# Antibody variants against UPF0235 protein A2544_00525

The target was UPF0235 protein A2544_00525, a small protein from the bacterial candidate phyla. The site comprised several strands and their adjoining loops, where lysine and arginine side chains lay beside aromatic ones. The binder was an antibody Fv, numbered here sequentially along each chain rather than by an antibody scheme.

Target sequence: MKVFVKAKPNAKENKIIPPPLRLVPENEEWYTVSVKEPPIESRANEAITKLLAEHFKVSRSQVRLISGATSKRKVFEIRK

Starting Fv: VH: EVTLKESGPALVKPTQTLTLTCTFSGFSLSVPGPEDGWIRQPPGKALEWLANIEDDGTKYYNPSLKNRLTISKDTSKNQVVLTMTNMDPVDTATYYCAREGTVFGFVWGQGTMVTVSS VL: DIQMTQSPSSLSASVGDRVTITCLASEDIEKVLAWYQQKPGKAPKLLIYAADILASGVPSRFSGSGSGTDYTLTISSLQPEDFATYYCQQEKNDPFTFGGGTKVEIK

Backbone model:
């Protein structure tokens, strides 16, 4: 399952905003993820991975960043 | 479903200021995450990005045009507005508004043709 | 700003041909790249995002590939409805910049 993330580092709180509800849902809708961590290297990405793992109720090893490592526009893959 | 409609004058005289409005339907501009923006395309030429505005009001402008452009949004009217000062015949183009979709990439309005001539 | 160099600027092809269009970014764009199809008088239509993910409703003959600075759009078997102008766009950083376009014409 692919999860599309717009990252907001240096935020006041850690937060996930899911995509808007739709009459015809799309599997590839994006999430807005705010993290307190700075946008330095892997720190923000590790915080986002933790929040996604918690949100989707999976282990961190099941969440992998596949694009956008230094971009606010990121794609993660979630495996069972 | 989100729809976007550009409105504004079809004809502008040189040196005048162009004001274009993008009106959104089926979506609230107050929802965090998306960026909204403007792109233009002169007849027979490539697409040129003009400006974007984030949900928090942060603005980005094409550096070659930044002294002429202002982008704003009015969430109460569900509108994004572009102004471009000192219009010149070379600015004749189709102007598109666009919204960042539910995935990466933009959903575009149908465009509005703006002709700049005397 | 990230510059996008798209090639070729135009090509002629026959129905059934394999068509390849390339974009080179001036820096690593980490696969944060979209491909658009534009037909005359129409707004661009999203084909591919995140370099290699096919947008909903787009035929499987379209595919994207690449990483780093080098990206490719491929049409495996060109159809009559595929004659259009194609643009790449990087979305890694504002300002979002477009390639110069590739016009695909019928031979």
């Amino acid at each position: 399952m692919k999860v599309f993330v717009k990252a907001k580092p240096n935020a006041k709180e850690n937060k996930i905003i899911p995509p808007p509800l739709r009459l015809v849902p799309e599997n590839e809708e994006w999430y807005t993820v705010s993290v307190k961590e700075p946008p330095i290297e892997s720190r923000a990405n590790e915080a986002i991975t933790k929040l996604l793992a918690e949100h989707f109720k999976v282990s961190r090893s099941q969440v992998r960043l596949i694009s956008g490592a230094t971009s606010k526009r990121k794609v993660f893959e979630i495996r069972k | 479903e989100v729809t976007l409609k550009e409105s504004g004058p079809a004809l502008v005289k040189p040196t005048q200021t162009l004001t274009l409005t993008c009106t959104f339907s089926g979506f609230s501009l107050s929802v965090p995450g998306p960026e909204d923006g403007w792109i233009r395309q002169p007849p027979g030429k490539a697409l040129e990005w003009l400006a974007n505005i984030e949900d928090d009001g942060t603005k980005y402008y094409n550096p070659s045009l930044k002294n002429r452009l202002t982008i704003s949004k009015d969430t109460s009217k569900n509108q994004v507005v572009l102004t471009m000062t000192n219009m010149d015949p070379v600015d004749t183009a189709t102007y598109y508004c666009a919204r960042e979709g539910t995935v990466f990439g933009f959903v575009w309005g149908q465009g509005t043709m703006v002709t700049v001539s005397s | 700003d990230i510059q996008m160099t798209q090639s070729p600027s135009s090509l002629s092809a026959s129905v059934g041909d394999r068509v390849t269009i390339t974009c080179l970014a001036s820096e690593d764009i980490e696969k944060v790249l979209a491909w658009y199809q534009q037909k005359p008088g129409k707004a661009p239509k999203l084909l591919i995002y995140a370099a290699d993910i096919l947008a909903s409703g787009v035929p499987s003959r379209f595919s994207g590939s690449g990483s780093g600075t080098d990206y490719t759009l491929t049409i495996s078997s060109l159809q009559p409805e595929d004659f259009a102008t194609y643009y790449c766009q990087q979305e890694k950083n504002d300002p979002f910049t477009f390639g110069g376009g590739t016009k695909v014409e019928i031979k």

All structures and effects on binding described here were inferred by computation, and none was observed experimentally. Each round was compared with the parent sequence, meaning the best design up to that point.

## The CDR-H3 contact and the basic patch

In round 1, heavy-chain Phe104Asp ranked lower than the parent sequence and was dropped. This CDR-H3 phenylalanine had rested against target Trp30, Arg73, Lys74 and Val75. The variant could not be placed reliably on the target, but a short, charged side chain was probably a poor substitute against an aromatic ring and aliphatic carbons.

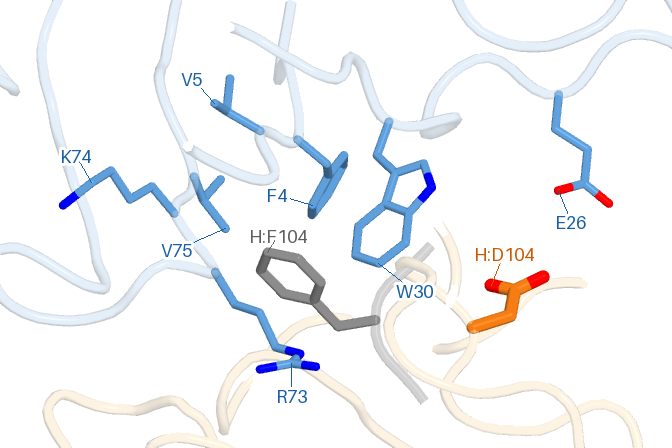
Heavy-chain Phe104Asp is overlaid on the parent pose near target Trp30, Arg73, Lys74 and Val75, with the old side chain gray, the new one orange and target residues blue. Each close-up shows one of several predicted models, with close polar atoms joined by dashes; the description keeps to bonds found in a majority of the models.

Round 2 combined heavy-chain Glu35Trp + light-chain Lys92Gln, which ranked far lower. Heavy-chain Glu35, in CDR-H1, had formed salt bridges with target Lys6, Lys72 and Arg73, whereas light-chain Lys92, in CDR-L3, had used its backbone to hydrogen-bond with target Ser71. No dependable pose emerged. Losing the acid facing this basic patch seemed the likelier cause, although the mutations were not separated.

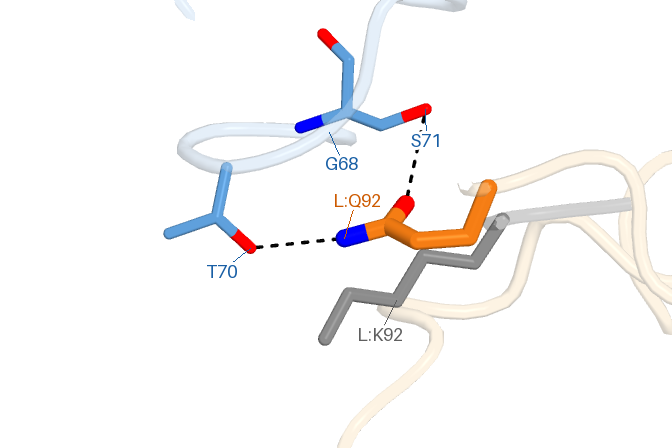
Light-chain Lys92Gln is shown beside target Gly68, Thr70 and Ser71.

Heavy-chain Phe104Met, in round 3, ranked about level with the parent sequence and was not retained. Methionine lay against target Trp30, Arg73, Lys74 and Val75 as the ring had, although the salt bridge from light-chain Asp94 to target Lys72 disappeared. Taken with the aspartate result, this suggested that the position needed nonpolar bulk more than aromaticity.

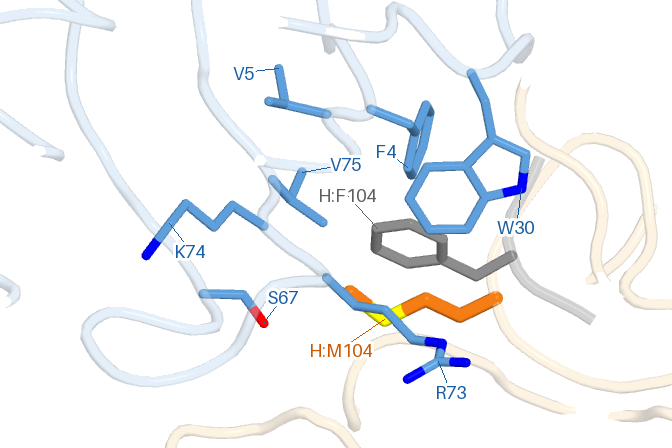
Heavy-chain Phe104Met appears among target Trp30, Arg73, Lys74 and Val75.

In round 4, light-chain Glu30Ile + Asp94Asn ranked lower. Glu30, in CDR-L1, had lain along the target's Gly68 to Thr70 loop, hydrogen-bonding to its backbone and to Thr70, while Asp94, in CDR-L3, had paired with target Lys72. The new binding mode was uncertain. Isoleucine offers no side-chain hydrogen bonds and asparagine no charge, so either could have contributed.

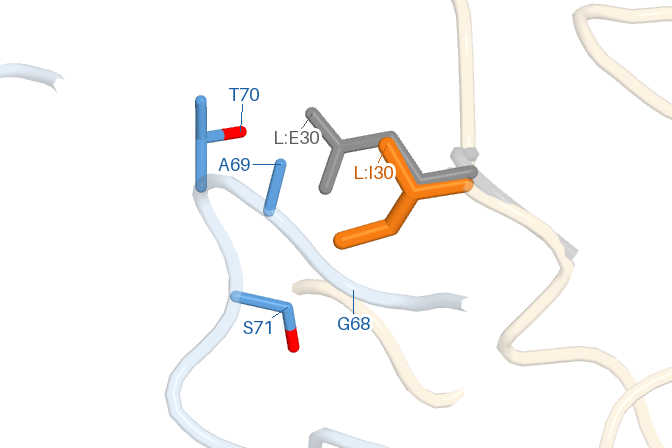
Light-chain Glu30Ile is overlaid on the parent pose beside target Gly68, Ala69, Thr70 and Ser71.

Heavy-chain Glu35Arg + Glu100Asp ranked far lower in round 5. Both glutamates had formed salt bridges with target Lys6 and Arg73, and Glu100, in CDR-H3, had also leaned on target Trp30. With no trustworthy pose, the explanation rested on chemistry: arginine would bring positive charge into a positive patch, and the shorter aspartate might fail to reach its partners.

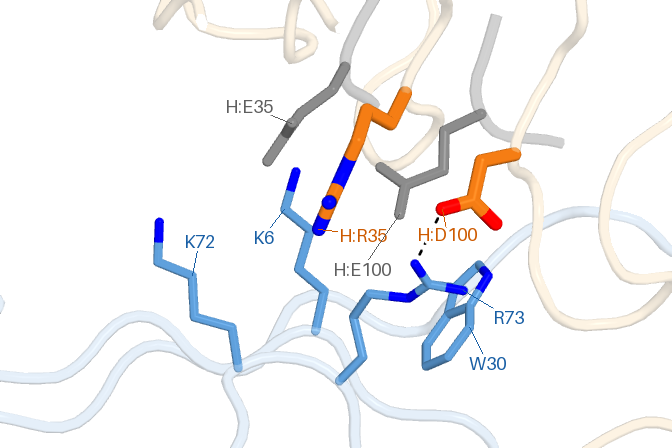
Heavy-chain Glu35Arg + Glu100Asp is shown with target Lys6, Trp30, Lys72 and Arg73.

Round 6 introduced heavy-chain Glu54Trp + Glu100Met, and the design ranked far lower. The pair removed the CDR-H2 acid that had bridged target Lys8 and Lys72, together with the CDR-H3 acid facing target Lys6 and Arg73. The complex could not be modelled with confidence, plausibly because uncharged side chains left these basic residues poorly compensated.

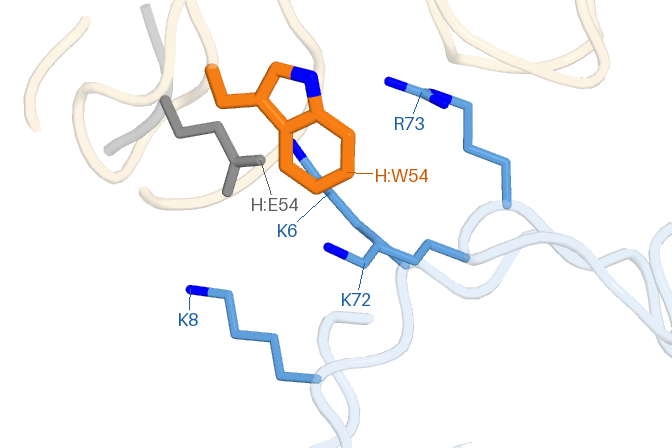
Heavy-chain Glu54Trp is drawn near target Lys6, Lys8, Lys72 and Arg73.

Light-chain Lys92Tyr + Phe96Asp ranked lower in round 7, leaving the starting Fv as the parent sequence. In CDR-L3, the Lys92 backbone had bonded to target Ser71 and Phe96 had lain against target Arg73. An aspartate near arginine might look attractive, but no reliable pose supported that pairing. Lost packing or the bulk of tyrosine could have been responsible.

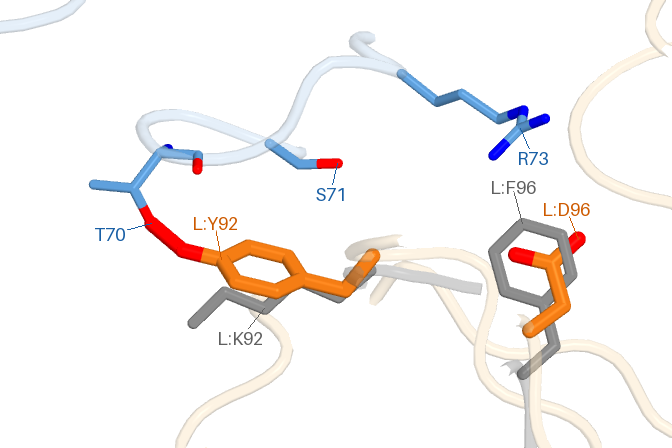
Light-chain Lys92Tyr + Phe96Asp appears with target Thr70, Ser71 and Arg73.

## The strands facing CDR-L2 and CDR-H1

In round 8, light-chain Ile53Asp ranked higher and entered the parent sequence. The CDR-L2 isoleucine had made nonpolar contact with target Lys2 and Phe4, whereas aspartate formed a salt bridge with that lysine. Because this mutation came alone, the gain was attributable to it, and charge pairing was the likely source of the better predicted binding.

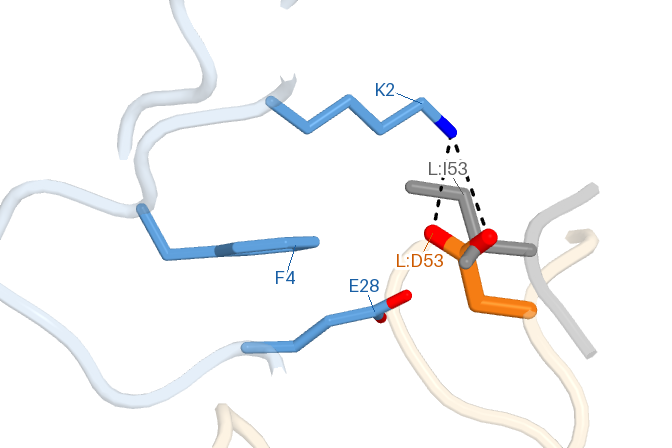
Light-chain Ile53Asp is shown beside target Lys2, Phe4 and Glu28.

Heavy-chain Pro32Ala left the ranking essentially unchanged in round 9 and was set aside. This CDR-H1 position exchanged contact with target Ile17 for contact with target Thr32, while heavy-chain Phe104 lost its packing against target Lys74. One small nonpolar contact apparently served about as well as the other.

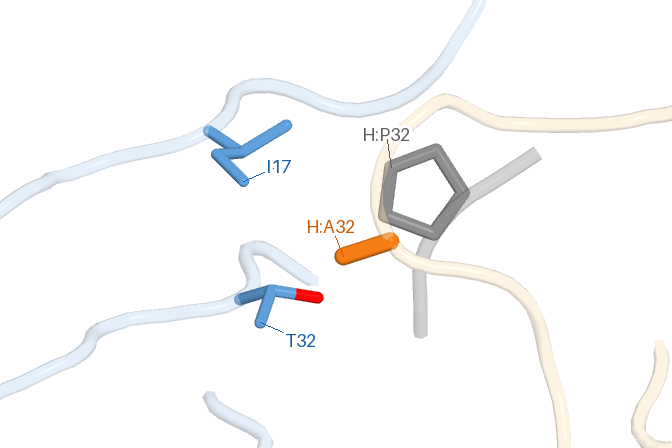
Heavy-chain Pro32Ala is drawn with target Ile17 and Thr32.

## Around target Arg73 and Trp30

Round 10 tested light-chain Glu91Leu + Phe96Leu, which ranked higher, and both mutations were carried forward. Leu91 kept the backbone hydrogen bond to target Arg73 and added packing against it, while Leu96 only grazed that arginine. Heavy-chain Glu100 also settled against it, and light-chain Asp53 against target Lys2, although heavy-chain Thr102 lost its contact with target Glu29 and its backbone bond to target Trp30. A closer fit around the arginine may have outweighed these losses, but neither leucine could be credited alone.

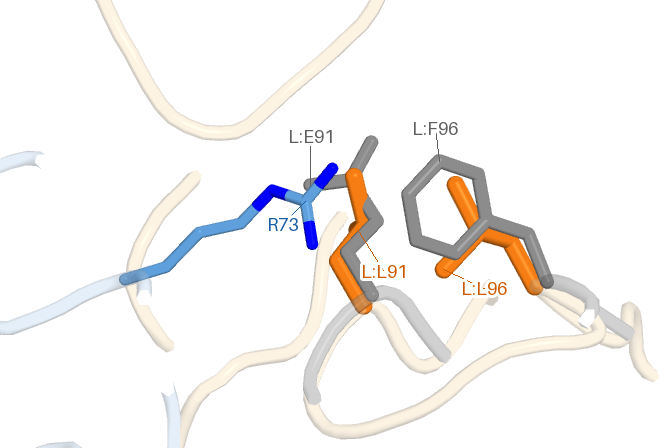
Light-chain Glu91Leu + Phe96Leu is shown around target Arg73.

With heavy-chain Thr102Trp + light-chain Tyr49Arg, round 11 ranked about the same, and neither mutation was kept. Tryptophan lay against target Val24 and Trp30, where threonine had scarcely reached the latter. Arginine, at a framework position, preserved packing with target Phe4 and Glu28, replaced a hydrogen bond to that glutamate with a salt bridge, and bonded to the backbone of target Asn27. The contacts did not explain why these additions brought no gain.

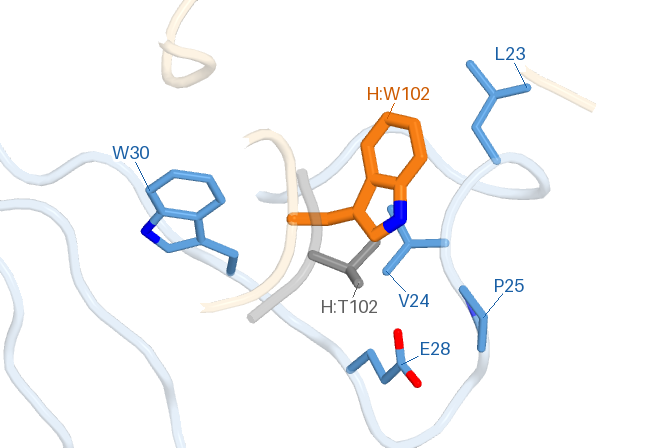
Heavy-chain Thr102Trp appears near target Val24, Pro25, Glu28 and Trp30.

In round 12, heavy-chain Phe104Met + light-chain Pro95Val ranked higher and became the parent sequence. Methionine retained contact with target Trp30 and Arg73 but gave up target Phe4, Lys74 and Val75. Neither proline nor valine engaged the target steadily. Elsewhere, hydrogen bonds appeared from the heavy-chain Gly33 backbone to target Thr32 and from light-chain Lys92 to target Thr70, and light-chain Asp94 gained a salt bridge to target Lys72. Removing proline may have let CDR-L3 adjust. However, methionine had been tested alone only in an earlier parent sequence, so the contributions remained unresolved.

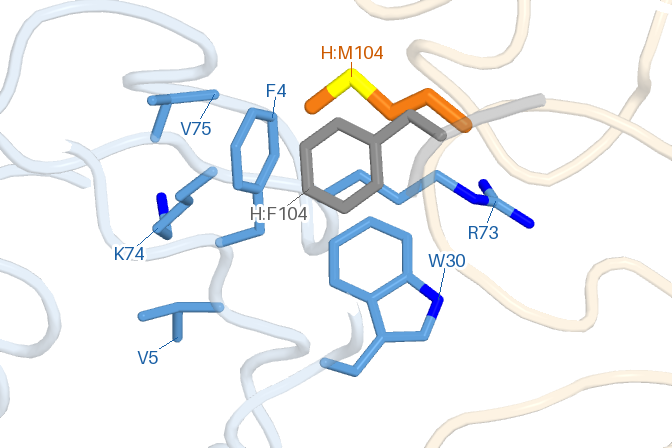
Heavy-chain Phe104Met is shown with target Phe4, Trp30, Arg73, Lys74 and Val75.

## The light-chain face from target Asn27 to Arg73

Light-chain Asp53Asn + Leu91Glu, in round 13, ranked lower. Asparagine touched target Phe4 but reduced the salt bridge with target Lys2 to a hydrogen bond. Glutamate kept leucine's contacts with target Arg73 and added a salt bridge. Meanwhile, heavy-chain Val31, Gly33 and Tyr60 lost contacts with target Pro20, Thr32 and Lys72, respectively. The new charge pair apparently did not offset these losses.

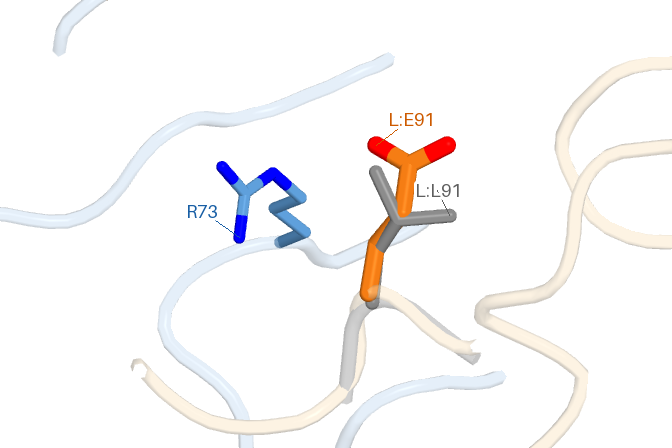
Light-chain Leu91Glu is drawn beside target Arg73.

Round 14, light-chain Ala55Glu, ranked on a par with the parent sequence and was not adopted. The CDR-L2 alanine had only brushed target Asn27, and glutamate found no lasting partner, consistent with a peripheral position. Light-chain Asp52 lost its salt bridge to target Lys2 without evident cost.

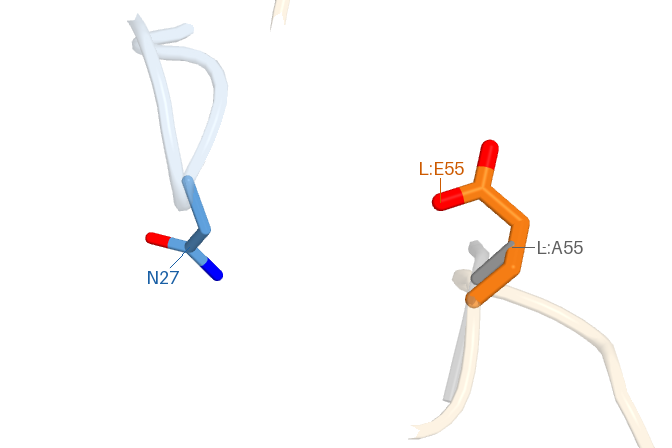
Light-chain Ala55Glu appears near target Asn27.

Heavy-chain Thr58Asp + light-chain Leu91Asp ranked far lower in round 15. Position 58, in CDR-H2, had no persistent target contact in either form. Light-chain Asp91 added a salt bridge to target Arg73, yet heavy-chain Glu100 stopped packing against that arginine, and heavy-chain Gly33 and Tyr60 lost their hydrogen bonds to target Thr32 and Lys72. Another acid may have been unfavorable beside an arginine already paired with heavy-chain glutamates, although an indirect effect of Thr58Asp could not be excluded.

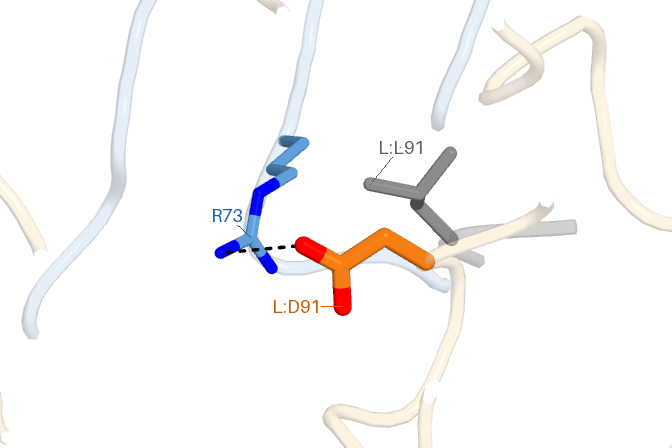
Light-chain Leu91Asp is shown with target Arg73.

In round 16, light-chain Val32Thr + Ser56Pro ranked lower. The CDR-L1 valine had rested on target Arg73, whereas the more polar threonine only skimmed it and target Ser71. In CDR-L2, proline, which lacks an amide hydrogen, replaced a backbone hydrogen bond to target Asn27 with packing. Light-chain Lys92 gained packing against target Ser71, but light-chain Glu30 lost its backbone bond to target Gly68. Either mutation could have accounted for the decline.

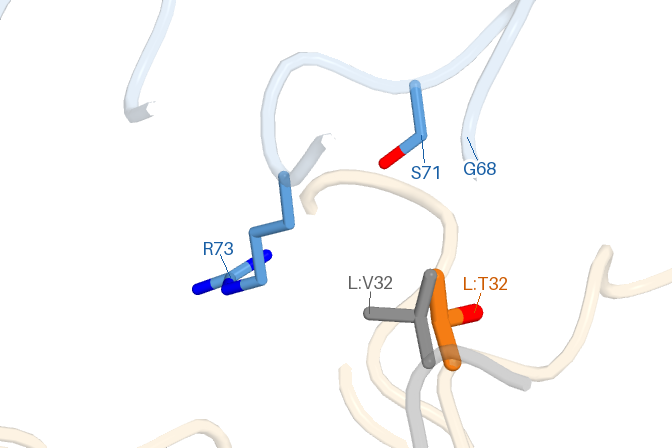
Light-chain Val32Thr is drawn with target Gly68, Ser71 and Arg73.

Light-chain Leu91Phe + Asn93Pro gave a lower ranking in round 17. Phenylalanine preserved leucine's contacts with target Arg73, and position 93 remained at the edge of contact with it. However, hydrogen bonds from heavy-chain Tyr60 to target Lys72 and from light-chain Lys92 to target Thr70 disappeared. The larger ring or the constrained proline may have shifted CDR-L3.

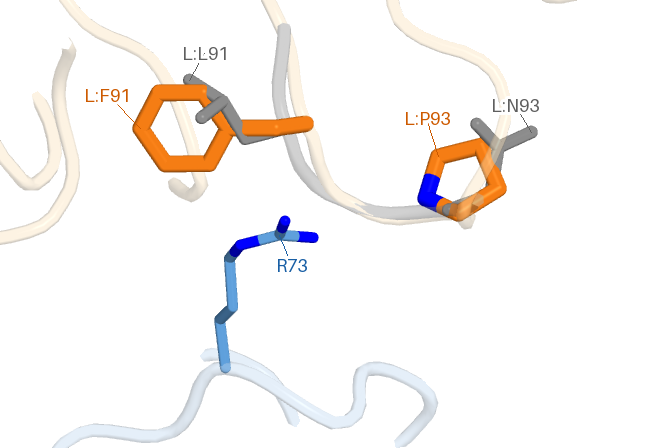
Light-chain Leu91Phe + Asn93Pro appears beside target Arg73.

## The interface as a whole

The best design was that of round 12, carrying heavy-chain Phe104Met and light-chain Ile53Asp + Glu91Leu + Pro95Val + Phe96Leu. It ranked far higher than the starting Fv, and its interface was predicted with moderate confidence.

Final Fv: VH: EVTLKESGPALVKPTQTLTLTCTFSGFSLSVPGPEDGWIRQPPGKALEWLANIEDDGTKYYNPSLKNRLTISKDTSKNQVVLTMTNMDPVDTATYYCAREGTVMGFVWGQGTMVTVSS VL: DIQMTQSPSSLSASVGDRVTITCLASEDIEKVLAWYQQKPGKAPKLLIYAADDLASGVPSRFSGSGSGTDYTLTISSLQPEDFATYYCQQLKNDVLTFGGGTKVEIK

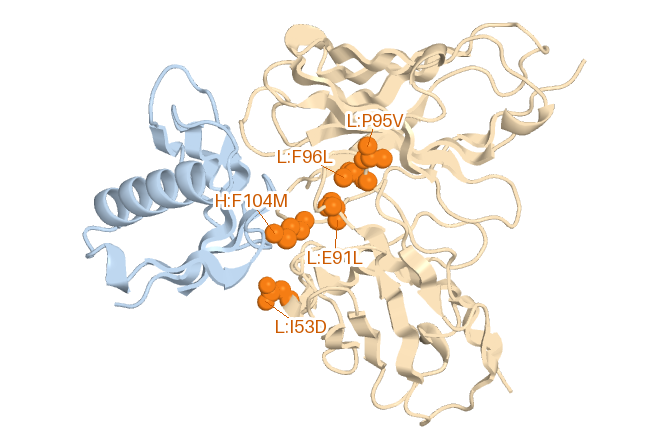
The final complex is shown with the target pale blue, the binder pale orange and the side chains that differ from the start as orange spheres.

The predictions favored acids facing the target's basic residues: heavy-chain Glu35, Glu54 and Glu100 against target Lys6, Lys8, Lys72 and Arg73, and light-chain Asp53 against target Lys2. They also favored keeping light-chain Glu30 and Asp94 along the target's Gly68 to Lys72 loop. Nonpolar side chains were preferred at heavy-chain position 104, where phenylalanine or methionine met target Trp30 and Arg73, and at light-chain positions 32 and 91, where valine and leucine flanked the same arginine.

The changes to avoid were removing or reversing the central heavy-chain charges and placing an acid at heavy-chain position 104 or light-chain positions 91 or 96, although most of this evidence came from paired mutations. Around target Arg73, variants with an additional salt bridge ranked lower than the design that combined the existing acids with aliphatic packing.